Nanobody variants against an XRE family transcriptional regulator

Target, an XRE family regulator from Chloroflexota (possibly a single domain): MNSHLRILIAQKELRERRRLSVRVIAEESGASRSAIERLMNNTIREVPLDDLARLCVWLDCQPGDILRLEPLPEEPAR

Starting nanobody: EVQLVESGGGVVQPGGSLRLSCAASGFTFSYLEMYWYRQAAGIERELIASINSYGHIYYVDSVKGRFTISRDNSENTMYLQMNSLRAEDTGLYYCAARDRRVSGPEAEPYWGQGTLVTVSS

Folding the sequences together gives this model.
């Protein structure tokens, strides 16, 4: 599971021609700073559903736009 | 076909008020993230306010407390109430919209043709 939050933030910055720091994201979305940082750094193992929902509302997107499944790597035969 | 039509621009004295409208047709309005941009002469368009399909609102600092964005989904219309107008608010005001269901961070918004606001004494 990978987070695309950083990509979505970058596109919002381009569209709105402004910088979106973690502080600004937290203020405007209401999501916790800790959840934002973990999703930005792609180090998540869990995220509170309320924080995810607040980010989706602020980004005008769906959870699947933030959280993406990647294919599992195929192990080579010995 | 889709269309955004701005109206409500005009000439007003400093300290005055105007209300802009953006009528949307051909869209499913409840899925639109909608924007007001402003373009002064010789300057690129700048975002001044937005209201997304969930109702989340953003303003740039220069208009906070003076401008109010709103939407009426039953009328398929977005509004911008502009109070305490200043000479620097003069410019072309554009409505823009994107449908949140068009995924991908690079979806180009649809644009209206603009409505002119002139603030002069």

The site combined helical target residues (Arg15, Glu16, Val57, Trp58) with loop residues (Arg18, Asp60). Binder residues Glu33, Asn52, Ser53, Tyr54 and Arg100 surrounded target Asp60, while Tyr35, Tyr37 and Leu47 faced target Arg15 and Glu16. Numbering is sequential along each chain, with no antibody scheme.

Structures and outcomes were all computed by comparing predicted complexes, and none was measured. Each step mutated the parent, the best binder up to that point.

With Glu33Gln, Tyr58Asp and Ser103Tyr, the binder was expected to bind far less tightly. In the parent, Glu33 lay near the target's acidic Glu16 and Asp60, Tyr58 rested against target Arg18, and Ser103 grazed target Asp65. The variant could not be placed reliably, so its contacts offered no explanation.

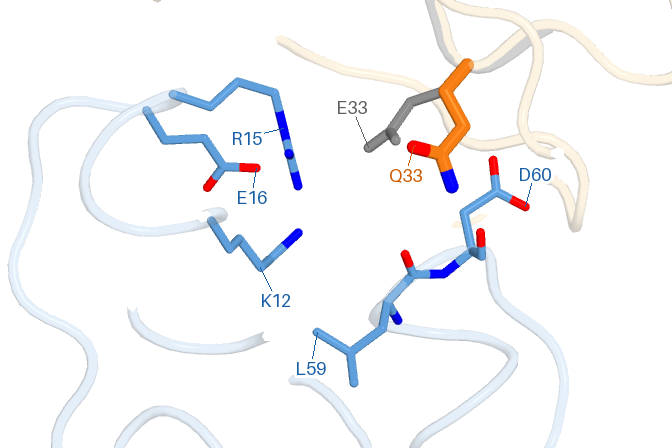
Glu33Gln on the parent's pose, with the old side chain gray, the new one orange and target Lys12, Arg15, Glu16 and Asp60 blue. Here and below, any dashes link polar atoms that lie close in one sampled model; some don't hold up in repeat predictions, and the text doesn't count them.

Following Tyr35Trp, Asn52Arg and Tyr58Glu, the modelled complex was far less stable. Tyr35 had hydrogen-bonded to target Arg15, and Asn52 to the backbone of target Val57. Larger side chains may have crowded these spots, but no dependable pose emerged and the three effects could not be separated.

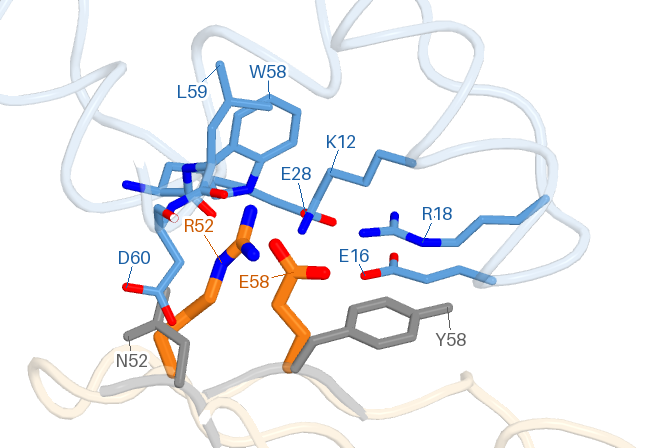
Asn52Arg and Tyr58Glu on the parent's pose, with target Arg18, Glu28, Trp58 and Asp60.

If tested, Thr28Ser, Glu33Lys and Pro105Leu together were predicted to come out behind the parent. Thr28 had made no lasting contact and Pro105 only brushed target Gln11. That made position 33 the likeliest cause, although the variant's placement was uncertain.

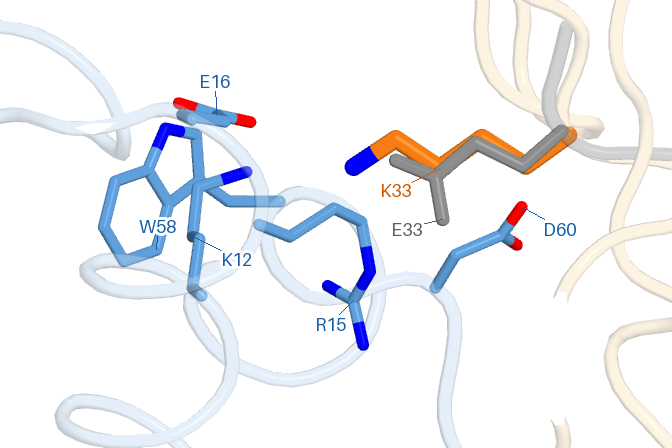
Glu33Lys with target Lys12, Glu16 and Asp60.

The next step paired Ser53Thr with Ser103Arg, which improved predicted binding. In CDR2, Thr53 kept serine's backbone and side-chain hydrogen bonds to target Asp60 and also packed against it, plausibly through its extra methyl group, while binder Glu33 lost its packing there. In CDR3, Arg103 only grazed target Asp65, as serine had. Neither mutation was isolated, and both were carried forward.

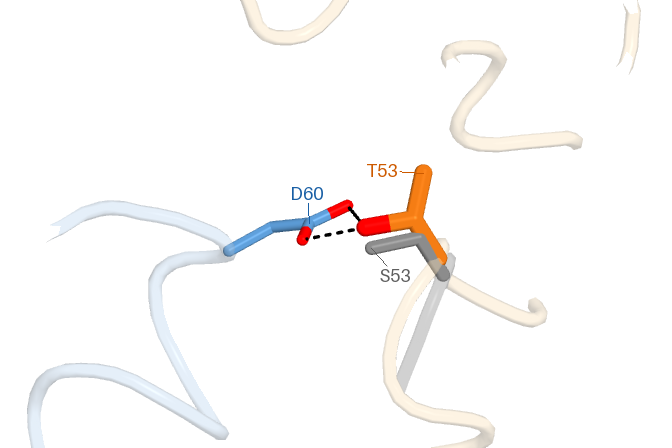
Ser53Thr with target Asp60.

The model said that Asn52Arg with Pro109Asp greatly weakened the interface. Asn52 had fitted against target Val57 and Asp60, whereas Pro109 had no steady partner. As with the earlier Asn52Arg variant, no trustworthy pose was found, suggesting that a long arginine fitted poorly where a short amide had reached the target's backbone.

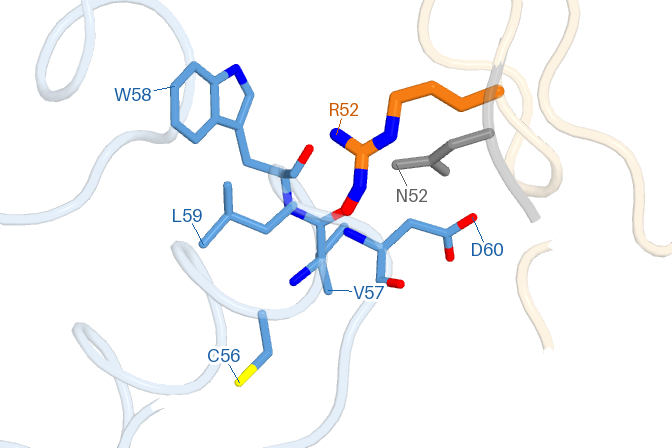
Asn52Arg with target Val57, Trp58 and Asp60.

With Pro109Leu, the binder was expected to bind more tightly. Leucine at this CDR3 position packed against target Arg15, which proline had not engaged. An arginine's hydrocarbon stem can support a nonpolar neighbor, which probably explained the gain. Leu109 joined the parent.

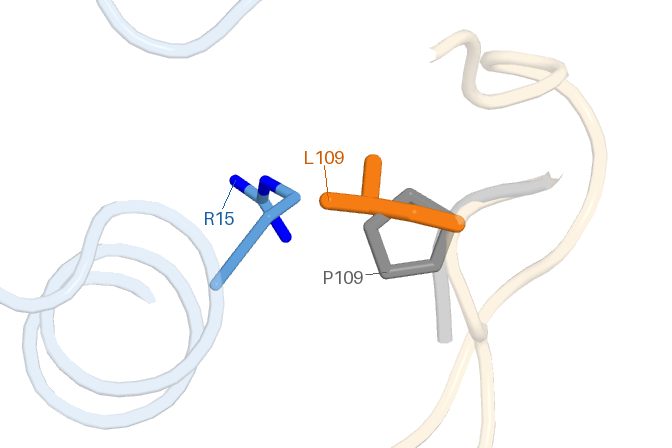
Pro109Leu with target Arg15.

Following Glu33Tyr, the computed complex was about equally stable. The CDR1 tyrosine still lay against target Asp60, now without a like charge, and hydrogen-bonded to target Lys12. However, hydrogen bonds from binder Tyr35 to target Arg15 and from binder Tyr54 to the target Cys61 backbone disappeared. Gains and losses seemed to cancel, and the parent was kept.

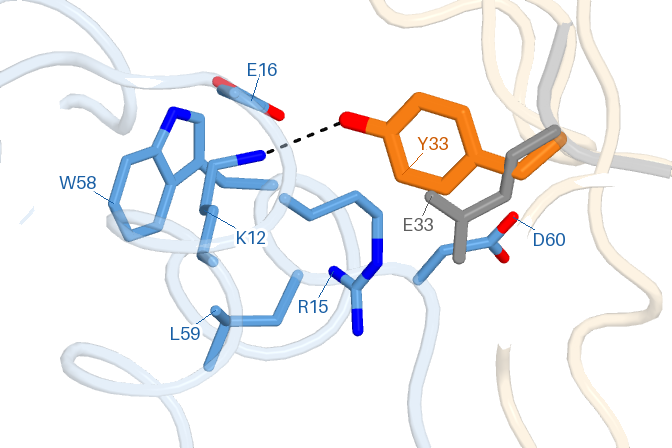
Glu33Tyr with target Lys12, Arg15 and Asp60.

In a test, Tyr54Ile was expected to fall behind the parent. This CDR2 tyrosine had covered target Val57 and Asp60 and hydrogen-bonded to Gln62 and the Cys61 backbone. Isoleucine kept only the Val57 contact, presumably for lack of the ring's reach and hydroxyl.

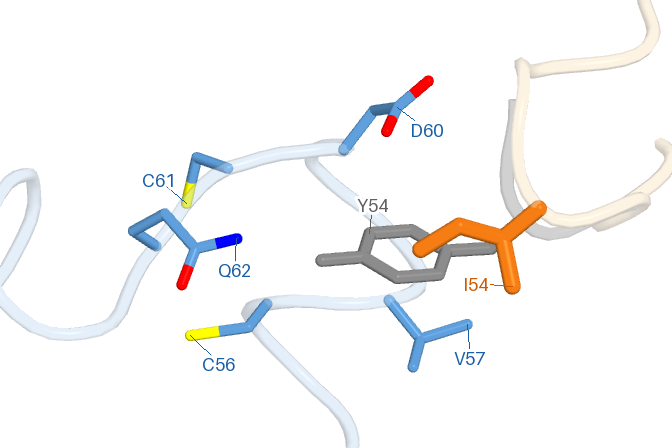
Tyr54Ile with target Val57, Asp60, Cys61 and Gln62.

Next came Arg100Thr and Gly104Leu in CDR3, which worsened predicted binding. Thr100 touched target Asp60 but gave up the salt bridge. Leu104 settled against target Leu8, Cys61 and Asp65, and binder Arg98 gained hydrogen bonds to the backbone of target Leu59 and Asp60. Binder Tyr54 and His56 lost their hydrogen bonds, however, and the losses apparently outweighed the gains.

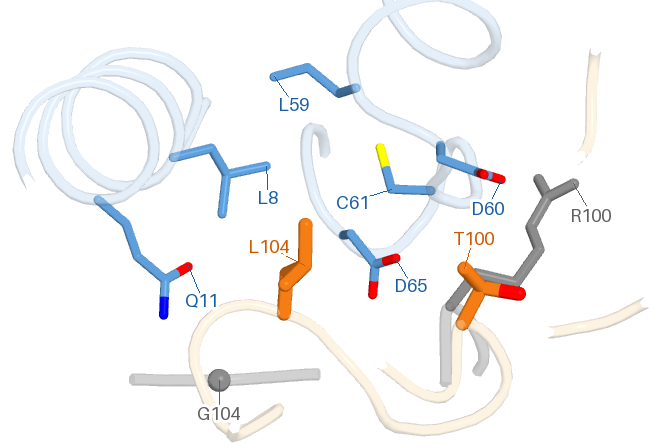
Arg100Thr and Gly104Leu, with the parent laid onto the new pose, beside target Leu8, Asp60, Cys61 and Asp65.

According to the model, Tyr58Asp with Gly104Arg weakened the interface severely. Tyr58 had lain against target Arg18 and Glu28, while Gly104 skimmed target Gln11. Aspartate would remove the ring and bring a negative charge near Glu28, though the pose was too uncertain to confirm this.

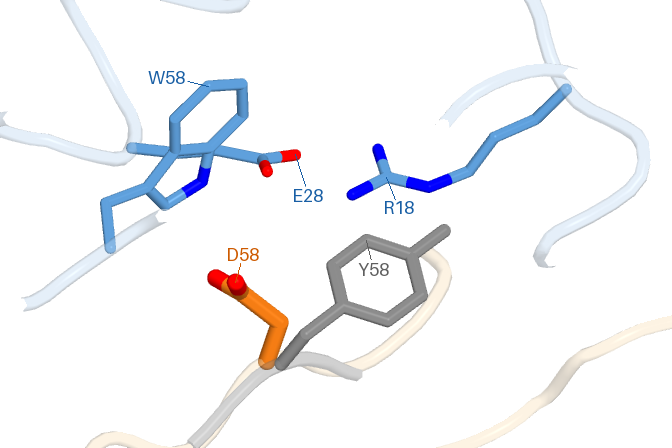
Tyr58Asp on the parent's pose, with target Arg18, Glu28 and Trp58.

With Tyr58Asp and Pro105Leu, the binder was expected to bind much less tightly. Pro105 had hardly met target Gln11, and again no reliable pose appeared. Every variant with an acid at binder position 58 had fared very poorly, which implicated that change, although it was never made alone.

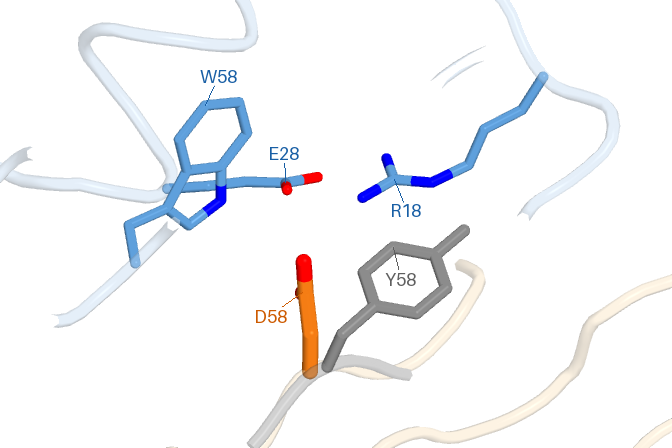
Tyr58Asp overlaid on the parent's pose near target Arg18, Glu28 and Trp58.

Following Tyr35Ile, the predicted complex was far less stable. Isoleucine lost the CDR1 tyrosine's contacts with target Arg15 and Glu16. Binder framework residues Tyr37 and Leu47 let go of the same pair, and the salt bridge from Arg100 to target Asp60 broke. New contacts from binder Pro105 did not compensate. The ring may have helped to seat this whole face.

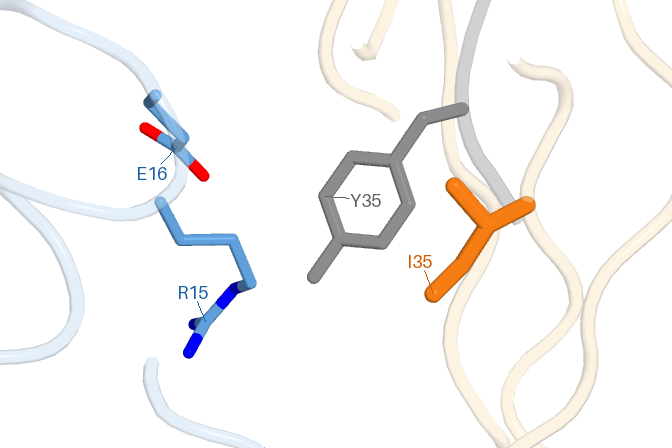
Tyr35Ile with target Arg15 and Glu16.

If tested together, Glu33Tyr, Arg100Thr and Gly104Leu were predicted to come out ahead of the parent. Tyr33 hydrogen-bonded to target Lys12, and Thr100 stayed against target Asp60. Leu104 nestled against target Leu8, Cys61 and Asp65, its backbone bonding to Arg68. Binder Arg98 again reached the target's backbone and framework Glu44 formed a salt bridge with target Arg17, though Tyr35 left target Arg15.

All three were carried forward, although neither Glu33Tyr nor the CDR3 pair had helped separately. Perhaps losing the positive Arg100 became affordable once the negative Glu33 no longer sat beside target Asp60.

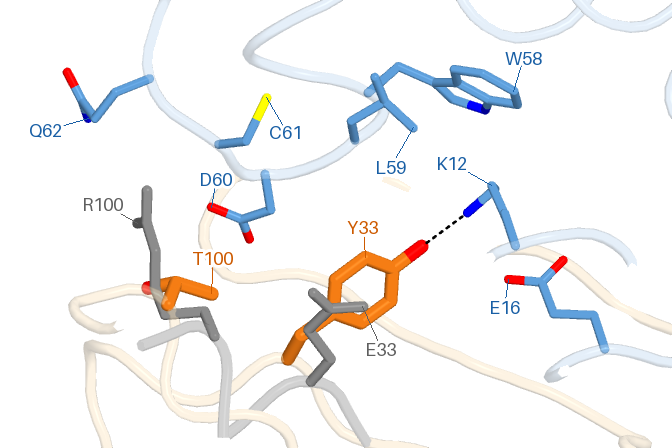
Glu33Tyr and Arg100Thr with target Lys12, Glu16 and Asp60.

The next step combined Arg103Ser, Ala107Leu and Glu108Gly, which worsened modelled binding. In this parent, Arg103 formed a salt bridge with target Asp65 and a hydrogen bond to the Gly64 backbone, and serine made neither. Leu107 traded a backbone hydrogen bond to target Arg15 for packing against target Gln11, and Gly108 lost a marginal touch on Arg15. Binder Leu104 also lost part of its hold, so the cost may have been spread along CDR3.

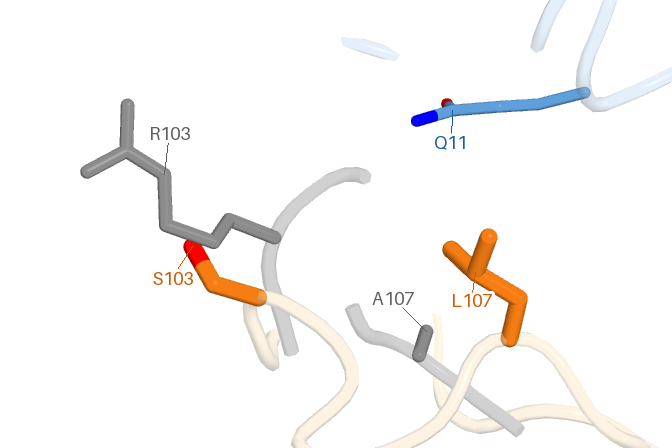
Ala107Leu and Arg103Ser, with the parent laid onto the new pose, and target Gln11.

The model said that Tyr33Lys, Thr53Ser and Arg103Ser sharply weakened the interface. They replaced side chains that had engaged target Lys12, Asp60 and Asp65, respectively. Without a credible pose, the contacts could not show which mattered most.

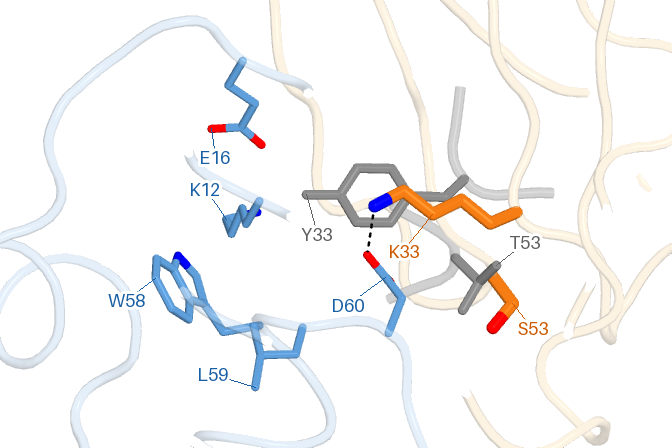
Tyr33Lys and Thr53Ser with target Lys12, Glu16 and Asp60.

With Tyr33Trp, Arg98Leu and Arg103Tyr, the binder was expected to bind far less tightly. Trp33 lost the hydrogen bond to target Lys12, Leu98 those to the target's Leu59 and Asp60 backbone, and Tyr103 the salt bridge to target Asp65. All three still packed against the target, and Tyr103 bonded to target His4, but binder Leu104 loosened. Bulk appeared to be a poor substitute for the lost polar contacts.

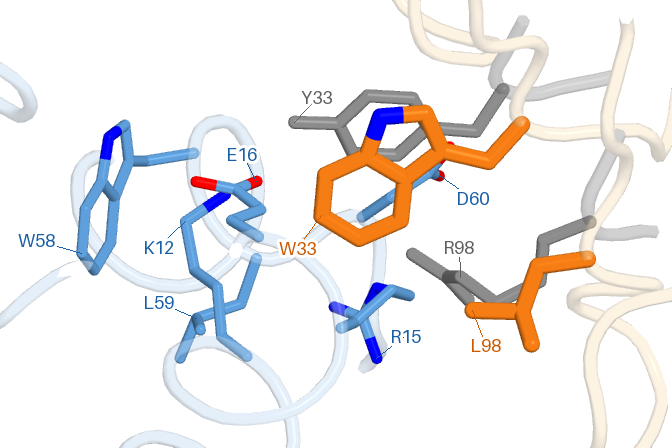
Tyr33Trp and Arg98Leu with target Lys12, Arg15, Leu59 and Asp60.

Following Tyr33Lys alone, the computed complex was far less stable. Lysine gained a salt bridge to target Asp60 but sat near the positive target Lys12. Binder Thr53 lost all its contacts with Asp60, while Asn52 gained a hydrogen bond to it. Repulsion and the disturbed CDR2 contacts probably cost more than the salt bridge returned.

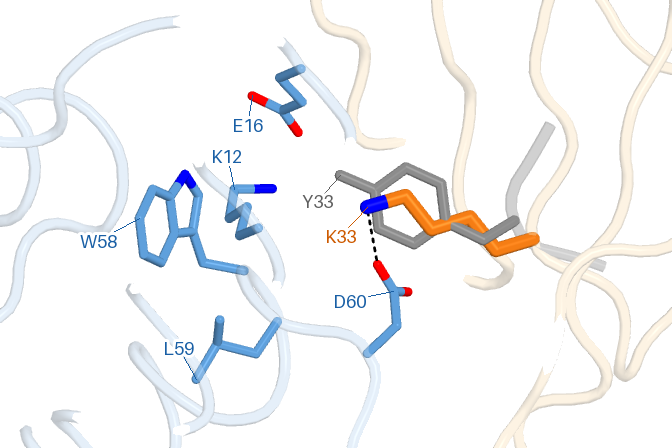
Tyr33Lys with target Lys12, Glu16 and Asp60.

The best design overall carried Glu33Tyr, Ser53Thr, Arg100Thr, Ser103Arg, Gly104Leu and Pro109Leu. It was predicted to bind far better than the start, and its interface was modelled with confidence.

Final nanobody: EVQLVESGGGVVQPGGSLRLSCAASGFTFSYLYMYWYRQAAGIERELIASINTYGHIYYVDSVKGRFTISRDNSENTMYLQMNSLRAEDTGLYYCAARDTRVRLPEAELYWGQGTLVTVSS

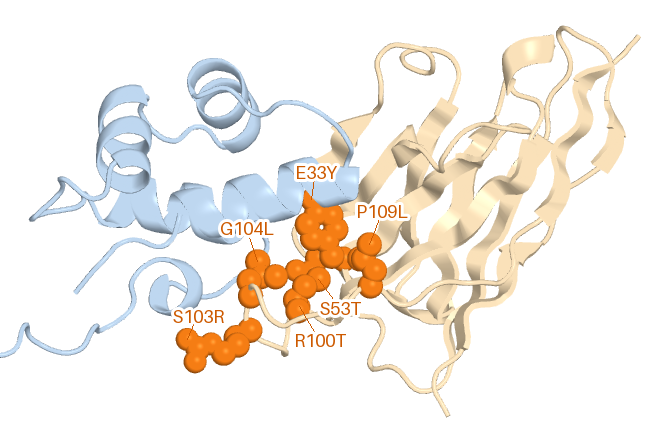
The final complex, with the target pale blue, the binder pale orange and side chains that differ from the start as orange spheres.

The predictions favored a binder that surrounded target Asp60 with neutral, polar side chains: tyrosine at 33 and 54, asparagine at 52, and threonine at 53 and 100. In CDR3, they favored Arg98 and Arg103 for reaching the target's backbone and Asp65, with Leu104 against target Leu8 and Cys61, and Leu109 against target Arg15. Tyr33 and the Thr100 and Leu104 pair helped only in combination.

They disfavored lysine at binder position 33 and isoleucine in place of the rings at 35 or 54. On evidence from combined mutations only, they also argued against arginine at 52, an acid in place of Tyr58, and removing the arginines at 98 and 103.